Side-chain changes in a minibinder against a ribosomal protein L7/L12 domain

The target was the ribosomal protein L7/L12 C-terminal domain-containing protein from Auraticoccus.

Target sequence: MAFLDWADRREVERLRSRVNQLEAVVQELCRRAELDPGPLLQQGPVVSERVRRLAADGRRIEAIKTYRQETSAGLAEAKDVVDRL

Starting binder: SRKAELLSDALEYILEFLEKNNSKVVQLIWDEIADLYSDVLENGASEEAQKKIRDFYENMPFDAYIEQYKKEGDDELAKFIKEVQRLMKKVVNI

In silico complex, binder last:
């Protein structure tokens, strides 16, 4: 168990490092394009019109399922996103 | 349909339990039942959809999971699996 935890933590650190690198590239590209990166970087996964429509129609389960399919989000995240719509 | 309503009830129960336990087994069970629900919504309670529901109920090793989680001292998760079993039995029998 402990060595599996180590490997998972190492992967998270590697992924975090790659995200930081990508955000730096986005910042530089936005600077060169004279765009404000703040709103773009602060966005979570986009909630599609289909998910919004399902939620508005009271089709909560289908909205959660669709959001998970579109974003690969975990169930808890998908439930929270849909419930806040 | 009555099967769709009961499947929806089971999915909602799992979402409520998720606030206590977001482990992989809870998410997997939700995904499996959500697929059954979507099939019933899209195609109705056809013979094929009913077979998939029965196959899930018969092939999911509920008793083995219940006993394993009791051994691990996770009584709450064991009770969760037992309640999912009860709910799915209702779906099969309706």
């Amino acid at each position: 168990m402990a060595f599996l935890d180590w490997a998972d933590r190492r992967e998270v650190e590697r992924l975090r490092s790659r995200v930081n690198q990508l955000e730096a590239v986005v910042q530089e590209l936005c600077r060169r394009a004279e765009l404000d990166p703040g709103p773009l970087l602060q966005q979570g996964p986009v909630v599609s019109e289909r998910v919004r429509r399902l939620a508005a129609d009271g089709r909560r389960i289908e909205a959660i399922k669709t959001y998970r399919q579109e974003t690969s989000a975990g169930l808890a995240e998908a439930k929270d996103v849909v419930d806040r719509l | 349909s009555r099967k769709a309503e009961l499947l929806s009830d089971a999915l909602e129960y799992i979402l409520e339990f998720l606030e206590k336990n977001n482990s992989k087994v809870v998410q997997l069970i939700w995904d499996e039942i959500a697929d059954l629900y979507s099939d019933v919504l899209e195609n109705g309670a056809s013979e094929e959809a009913q077979k998939k529901i029965r196959d899930f109920y018969e092939n999911m090793p509920f008793d083995a999971y219940i006993e394993q989680y009791k051994k691990e001292g996770d009584d709450e998760l064991a009770k969760f699996i037992k309640e999912v079993q009860r709910l799915m039995k209702k779906v099969v029998n309706i």

All structures and all shifts in binding described here were computed, not measured.

Variant 1. We began with L15I, in the binder's first helix, where the leucine lay against the target's I64, L75 and K79. Predicted binding was reduced, and the complex could not be modelled with confidence. Isoleucine is just as hydrophobic but branches closer to the backbone, so this patch probably depended on leucine's shape.

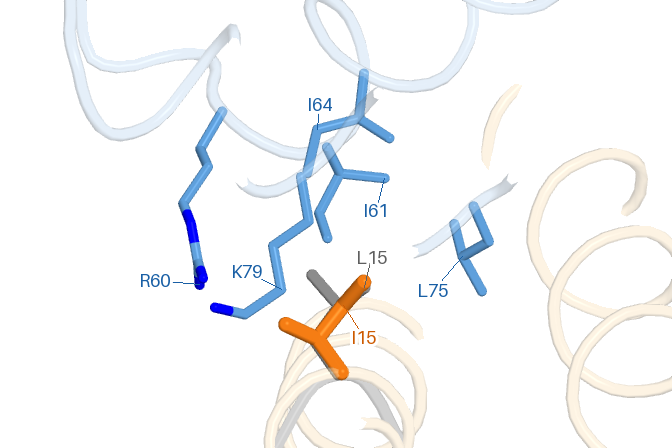
L15I with target residues R60, I61, I64, L75 and K79, showing the old side chain in gray, the new one in orange and the target's residues in blue. Only one of the repeated predictions is pictured each time, with dashes for its possible hydrogen bonds; only those that persist from model to model count as bonds in the text.

Variant 2. L15Q put a polar amide in place of the same leucine, next to the target's I64, L75 and K79. It scored below the baseline, still the starting design, and gave no reliable binding geometry. Taken with the isoleucine, this suggested a need for both nonpolar character and a close fit.

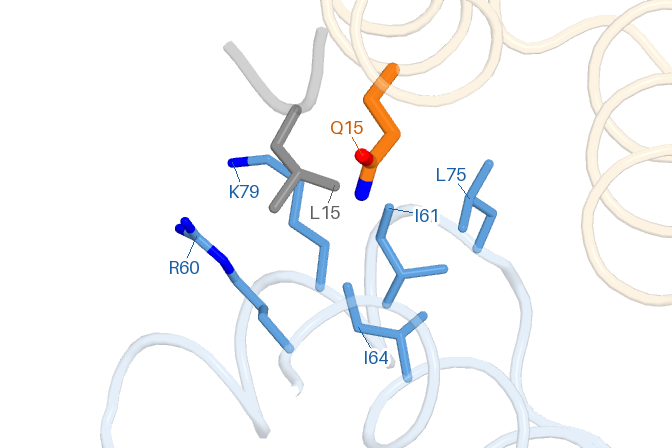
L15Q beside target residues R60, I61, I64, L75 and K79.

Variant 3. In the binder's second helix, D31E lengthened an aspartate that formed a salt bridge with the target's R68. The calculation disfavored the change, leaving the binder's placement uncertain. Since the charge was preserved, the extra methylene may have put the carboxylate at an awkward distance from the arginine.

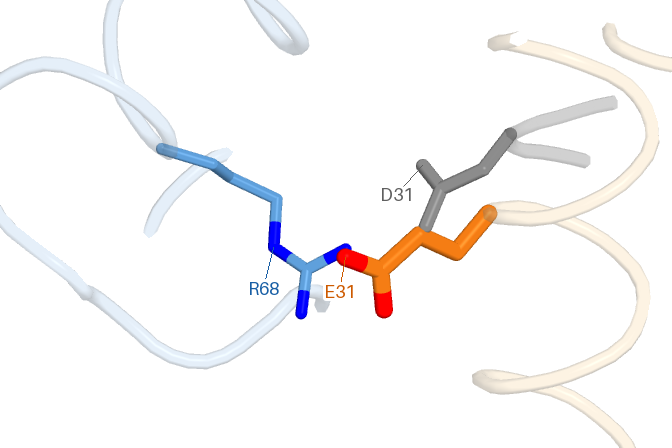
D31E and the target's R68.

Variant 4. W30R replaced the second-helix tryptophan that spanned the target's I61, I64, K65 and L75. This was a poorer predicted binder, with no dependable model of the complex. Arginine likely could not cover the nonpolar surface as the broad indole ring had, and it brought positive charge to an already basic region.

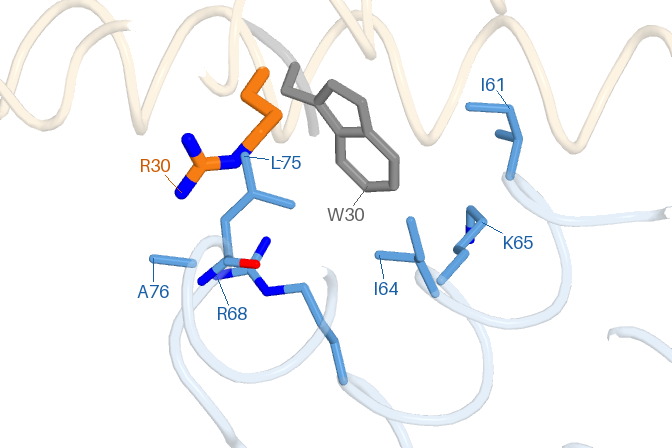
W30R among target residues I61, I64, K65, R68, L75 and A76.

Variant 5. Two changes came together, L18M and D31E. The binder's L18 had touched the target's L75 and A76, while D31 paired with R68. The combination was predicted to impair binding, and its geometry was unresolved. D31E had already been disfavored alone, so we learned little about the methionine.

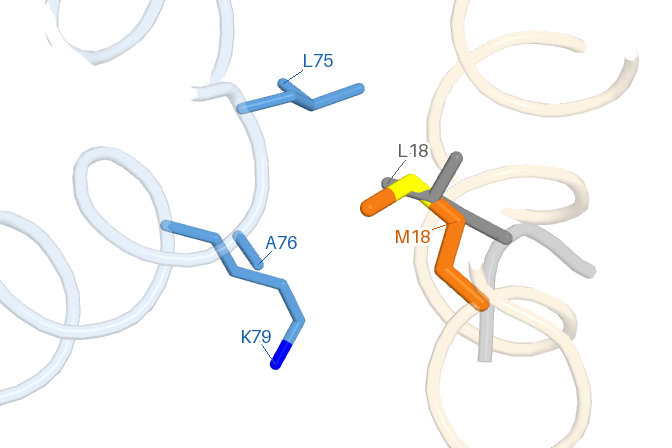
L18M near target residues L75, A76 and K79.

Variant 6. Farther along the second helix, S38E replaced a serine resting against the target's K65. Predicted binding was essentially unchanged, and the baseline kept its serine. The glutamate preserved the contact and added a salt bridge to K65. That lysine already had a partner in the binder's D35, which may explain why another acid brought no benefit.

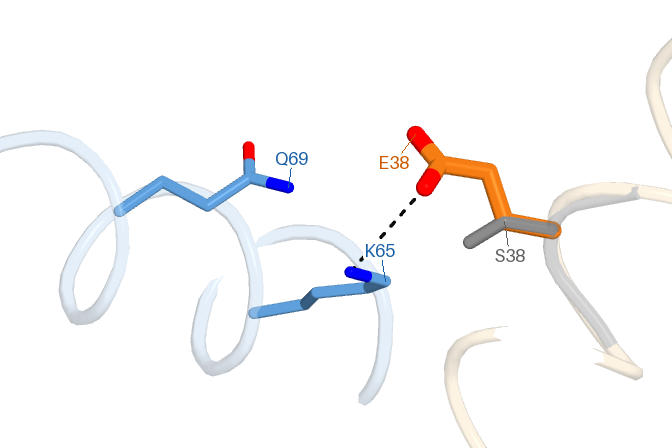
S38E with the target's K65 and Q69.

Variant 7. Back in the first helix, L11R exchanged a leucine that leaned on the target's I61. The variant scored below the baseline and could not be placed reliably. A charged side chain was probably a poor cover for the isoleucine, and the target's neighboring R60 may also have repelled it.

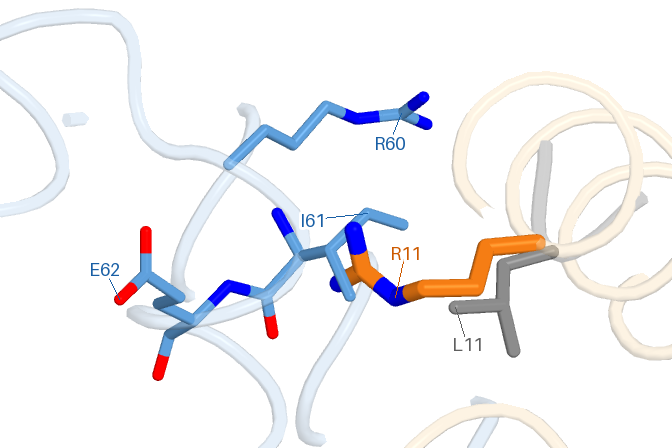
L11R alongside target residues R60, I61 and E62.

Variant 8. W30N put a small polar residue where the tryptophan had met the target's I61, I64, K65 and L75. Predicted binding was reduced, with no trustworthy arrangement of the two chains. Because asparagine is neutral, charge could not account for both results here. The likelier common cause was loss of the large hydrophobic ring.

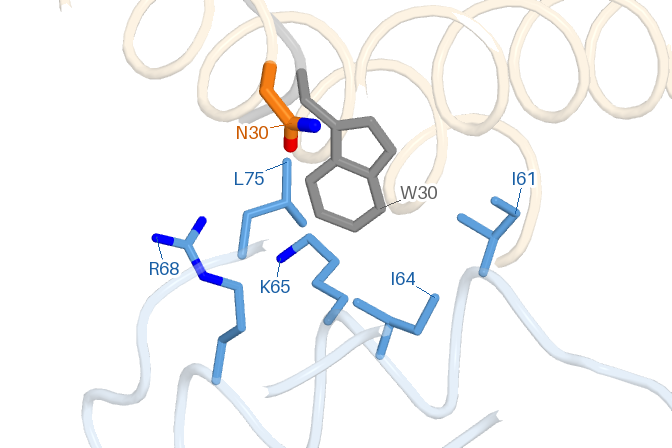
W30N amid target residues I61, I64, K65, R68 and L75.

Variant 9. Q27F and D35Y introduced two aromatic rings into the second helix. The binder's Q27 had touched the target's L75 and hydrogen-bonded to its backbone, and D35 had formed a salt bridge with K65. The pair was disfavored by the calculation, and the binding mode was unclear. Phenylalanine cannot make that hydrogen bond, nor tyrosine that salt bridge, so either change or both could have been responsible.

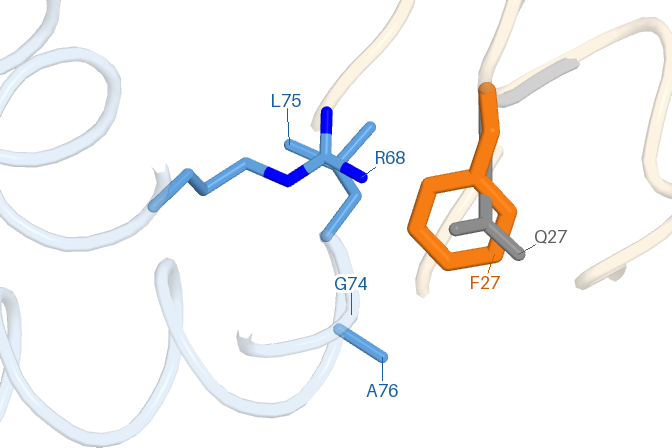
Q27F near target residues R68, G74, L75 and A76.

Variant 10. L11H set an imidazole ring in place of the leucine next to the target's I61. It was a poorer predicted binder, and the modelling did not settle on a convincing complex. Histidine is mostly uncharged but still polar, so the trouble it shared with arginine was probably the loss of a well-fitted aliphatic surface.

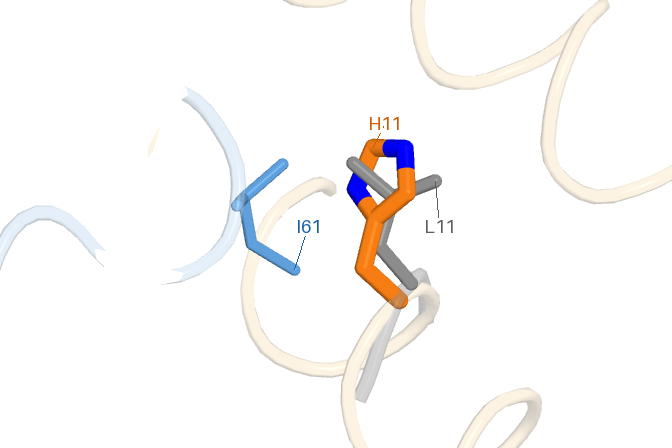
L11H and the target's I61.

Variant 11. L18T and N22D altered the first helix and the loop after it. The binder's L18 had contacted the target's L75 and A76, whereas N22 had no consistent partner. Predicted binding was greatly improved, and this became the baseline. T18 kept both contacts, while D22 lay against A76 and hydrogen-bonded to its backbone. Elsewhere, the target's R68 gained a hydrogen bond from the binder's Q27 and a contact with W30. Aspartate is well suited to accepting a backbone hydrogen bond, and the smaller threonine may have allowed a closer approach, but their contributions could not be separated.

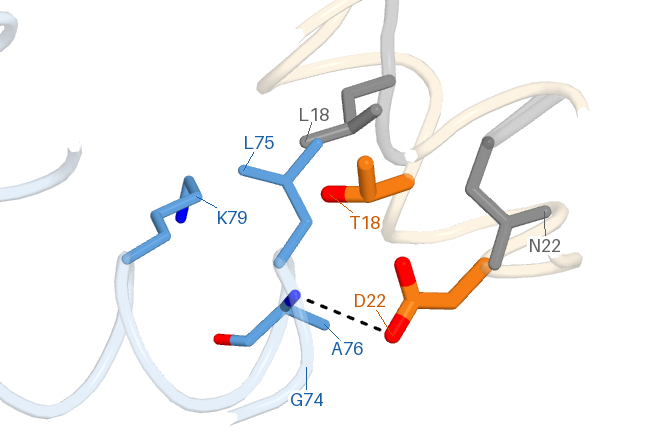
L18T and N22D with target residues G74, L75, A76 and K79.

Variant 12. On this new baseline, D31V replaced the aspartate paired with the target's R68. The variant scored far below the baseline and yielded no credible docked structure. Valine cannot form a salt bridge and is also a weak helix former. Together with the glutamate result, this pointed to a preference for a short acidic side chain.

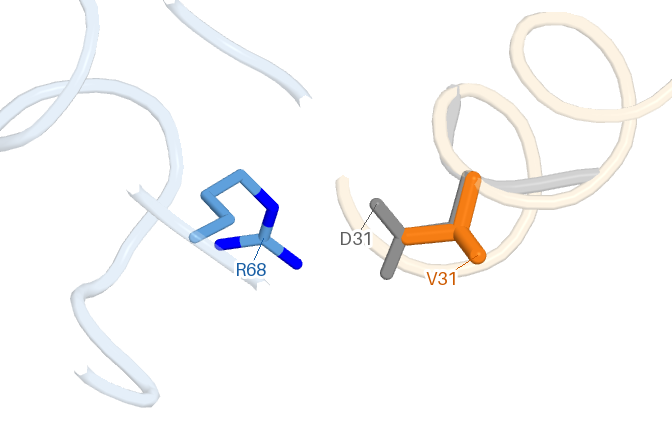
D31V opposite the target's R68.

Variant 13. K24E reversed the charge of a lysine, early in the second helix, that only grazed the target's F3. The calculation favored the change, and it was carried forward. The glutamate merely brushed the target's L4, and the contact between the binder's W30 and R68 dropped out, so the contacts did not explain the gain. An acid may have suited the start of the helix, or the basic target surface at longer range.

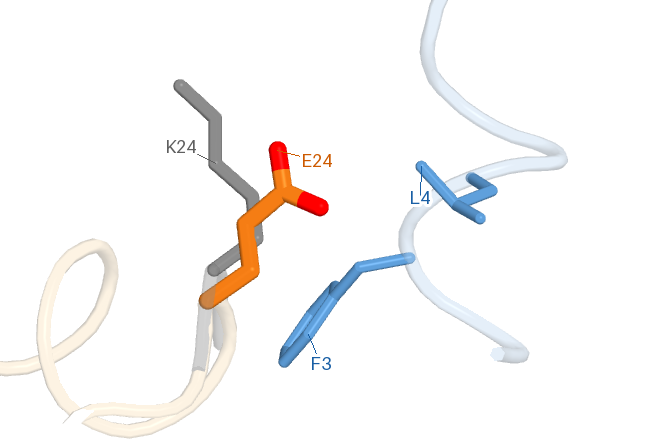
K24E near the target's F3 and L4.

Variant 14. Q27N shortened the binder's glutamine, which by now hydrogen-bonded to the target's R68 and to the backbone of L75, while also touching L75. The change was predicted to improve binding and joined the baseline. Asparagine kept all of these interactions, so no new contact accounted for the result. Perhaps the shorter side chain made the same bonds with less flexibility to give up.

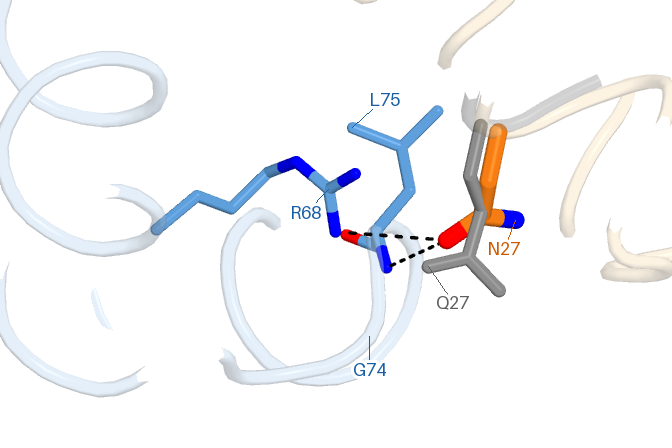
Q27N with target residues R68, G74 and L75.

Variant 15. W30M and S38D were made together in the second helix. In this baseline the tryptophan touched the target's I61, I64, K65, R68 and L75, and the serine touched K65. Predicted binding was sharply reduced, and the chains found no well-defined fit. The earlier results at position 30 made loss of the ring the natural suspect, although aspartate at 38 was never tested alone and may have contributed.

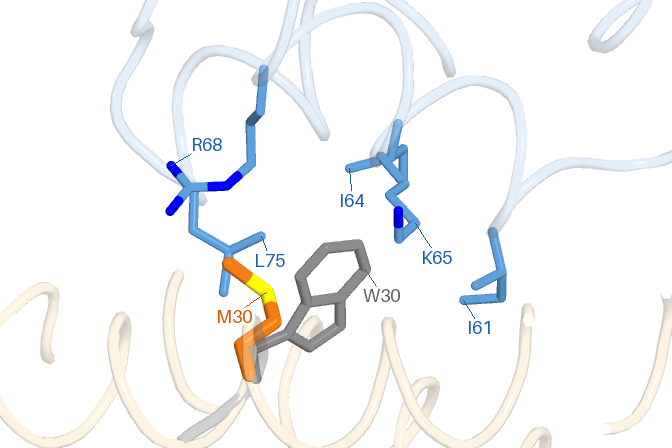
W30M among target residues I61, I64, K65, R68 and L75.

Variant 16. A34Q enlarged a second-helix alanine that sat against the target's K65. This variant scored below the baseline. The glutamine touched K65 and hydrogen-bonded to it, and the binder's S38 traded its packing against that lysine for a hydrogen bond. However, the salt bridge from the binder's D35 disappeared. The larger residue seemed to have redirected K65, and the new bonds apparently did not make up for the loss.

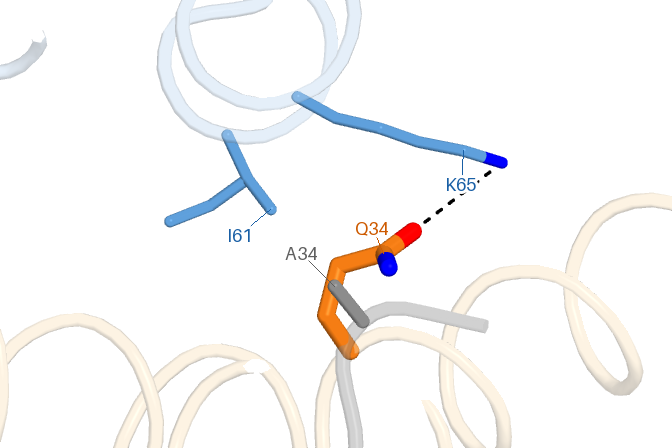
A34Q beside the target's I61 and K65.

Variant 17. L11N placed a small amide where the first-helix leucine met the target's I61. It was a much poorer predicted binder. The asparagine still reached I61, but the binder's A34 lost contact with K65. As with arginine and histidine, a polar group was probably a poor match for the isoleucine, even with the contact preserved.

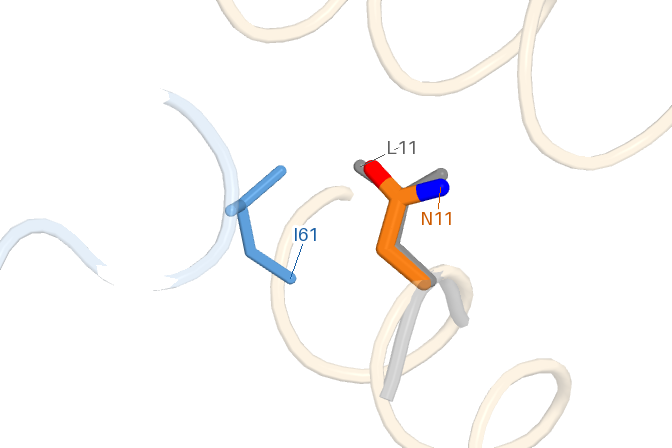
L11N next to the target's I61.

The best design overall was variant 14, which carried L18T, N22D, K24E and Q27N and scored far above the starting binder, with a confidently predicted interface.

Final binder: SRKAELLSDALEYILEFTEKNDSEVVNLIWDEIADLYSDVLENGASEEAQKKIRDFYENMPFDAYIEQYKKEGDDELAKFIKEVQRLMKKVVNI

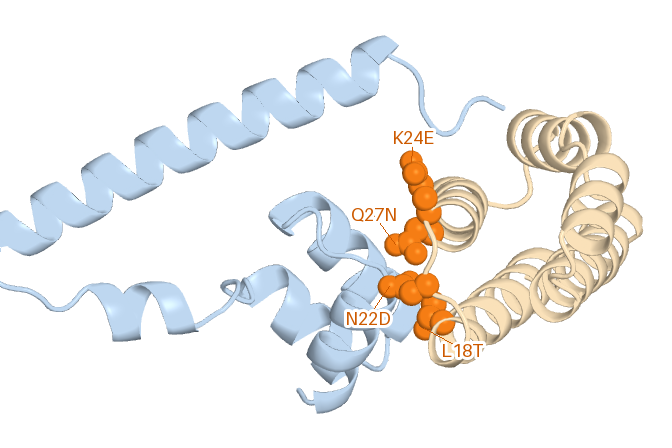
The whole final complex, with the target in pale blue, the binder in pale orange and the side chains that differ from the start as orange spheres.

What did this target want from a binder? The predictions favored a closely fitted hydrophobic core over the target's I61, I64 and L75, supplied by leucines at binder positions 11 and 15 and tryptophan at 30. Around that core they favored short polar side chains: aspartate at 31 for the target's R68, asparagine at 27 for R68 and the L75 backbone, and aspartate at 22 for the A76 backbone, together with threonine at 18. Glutamate was preferred to lysine at 24, despite making little contact.

The target's K65 appeared well served by a small alanine at binder position 34 and aspartate at 35. In the final model, the binder's Y37 and L41 also met the target's I61 and E62, respectively, and its V25, L28 and Y65 gathered around the target's F3, though none of these positions was varied.

The calculations argued against polar residues at binder positions 11, 15 and 30, even a change of branching at 15, a longer or uncharged residue at 31, and added bulk at 34. An extra salt bridge or hydrogen bond to the target's K65 did not by itself improve predicted binding.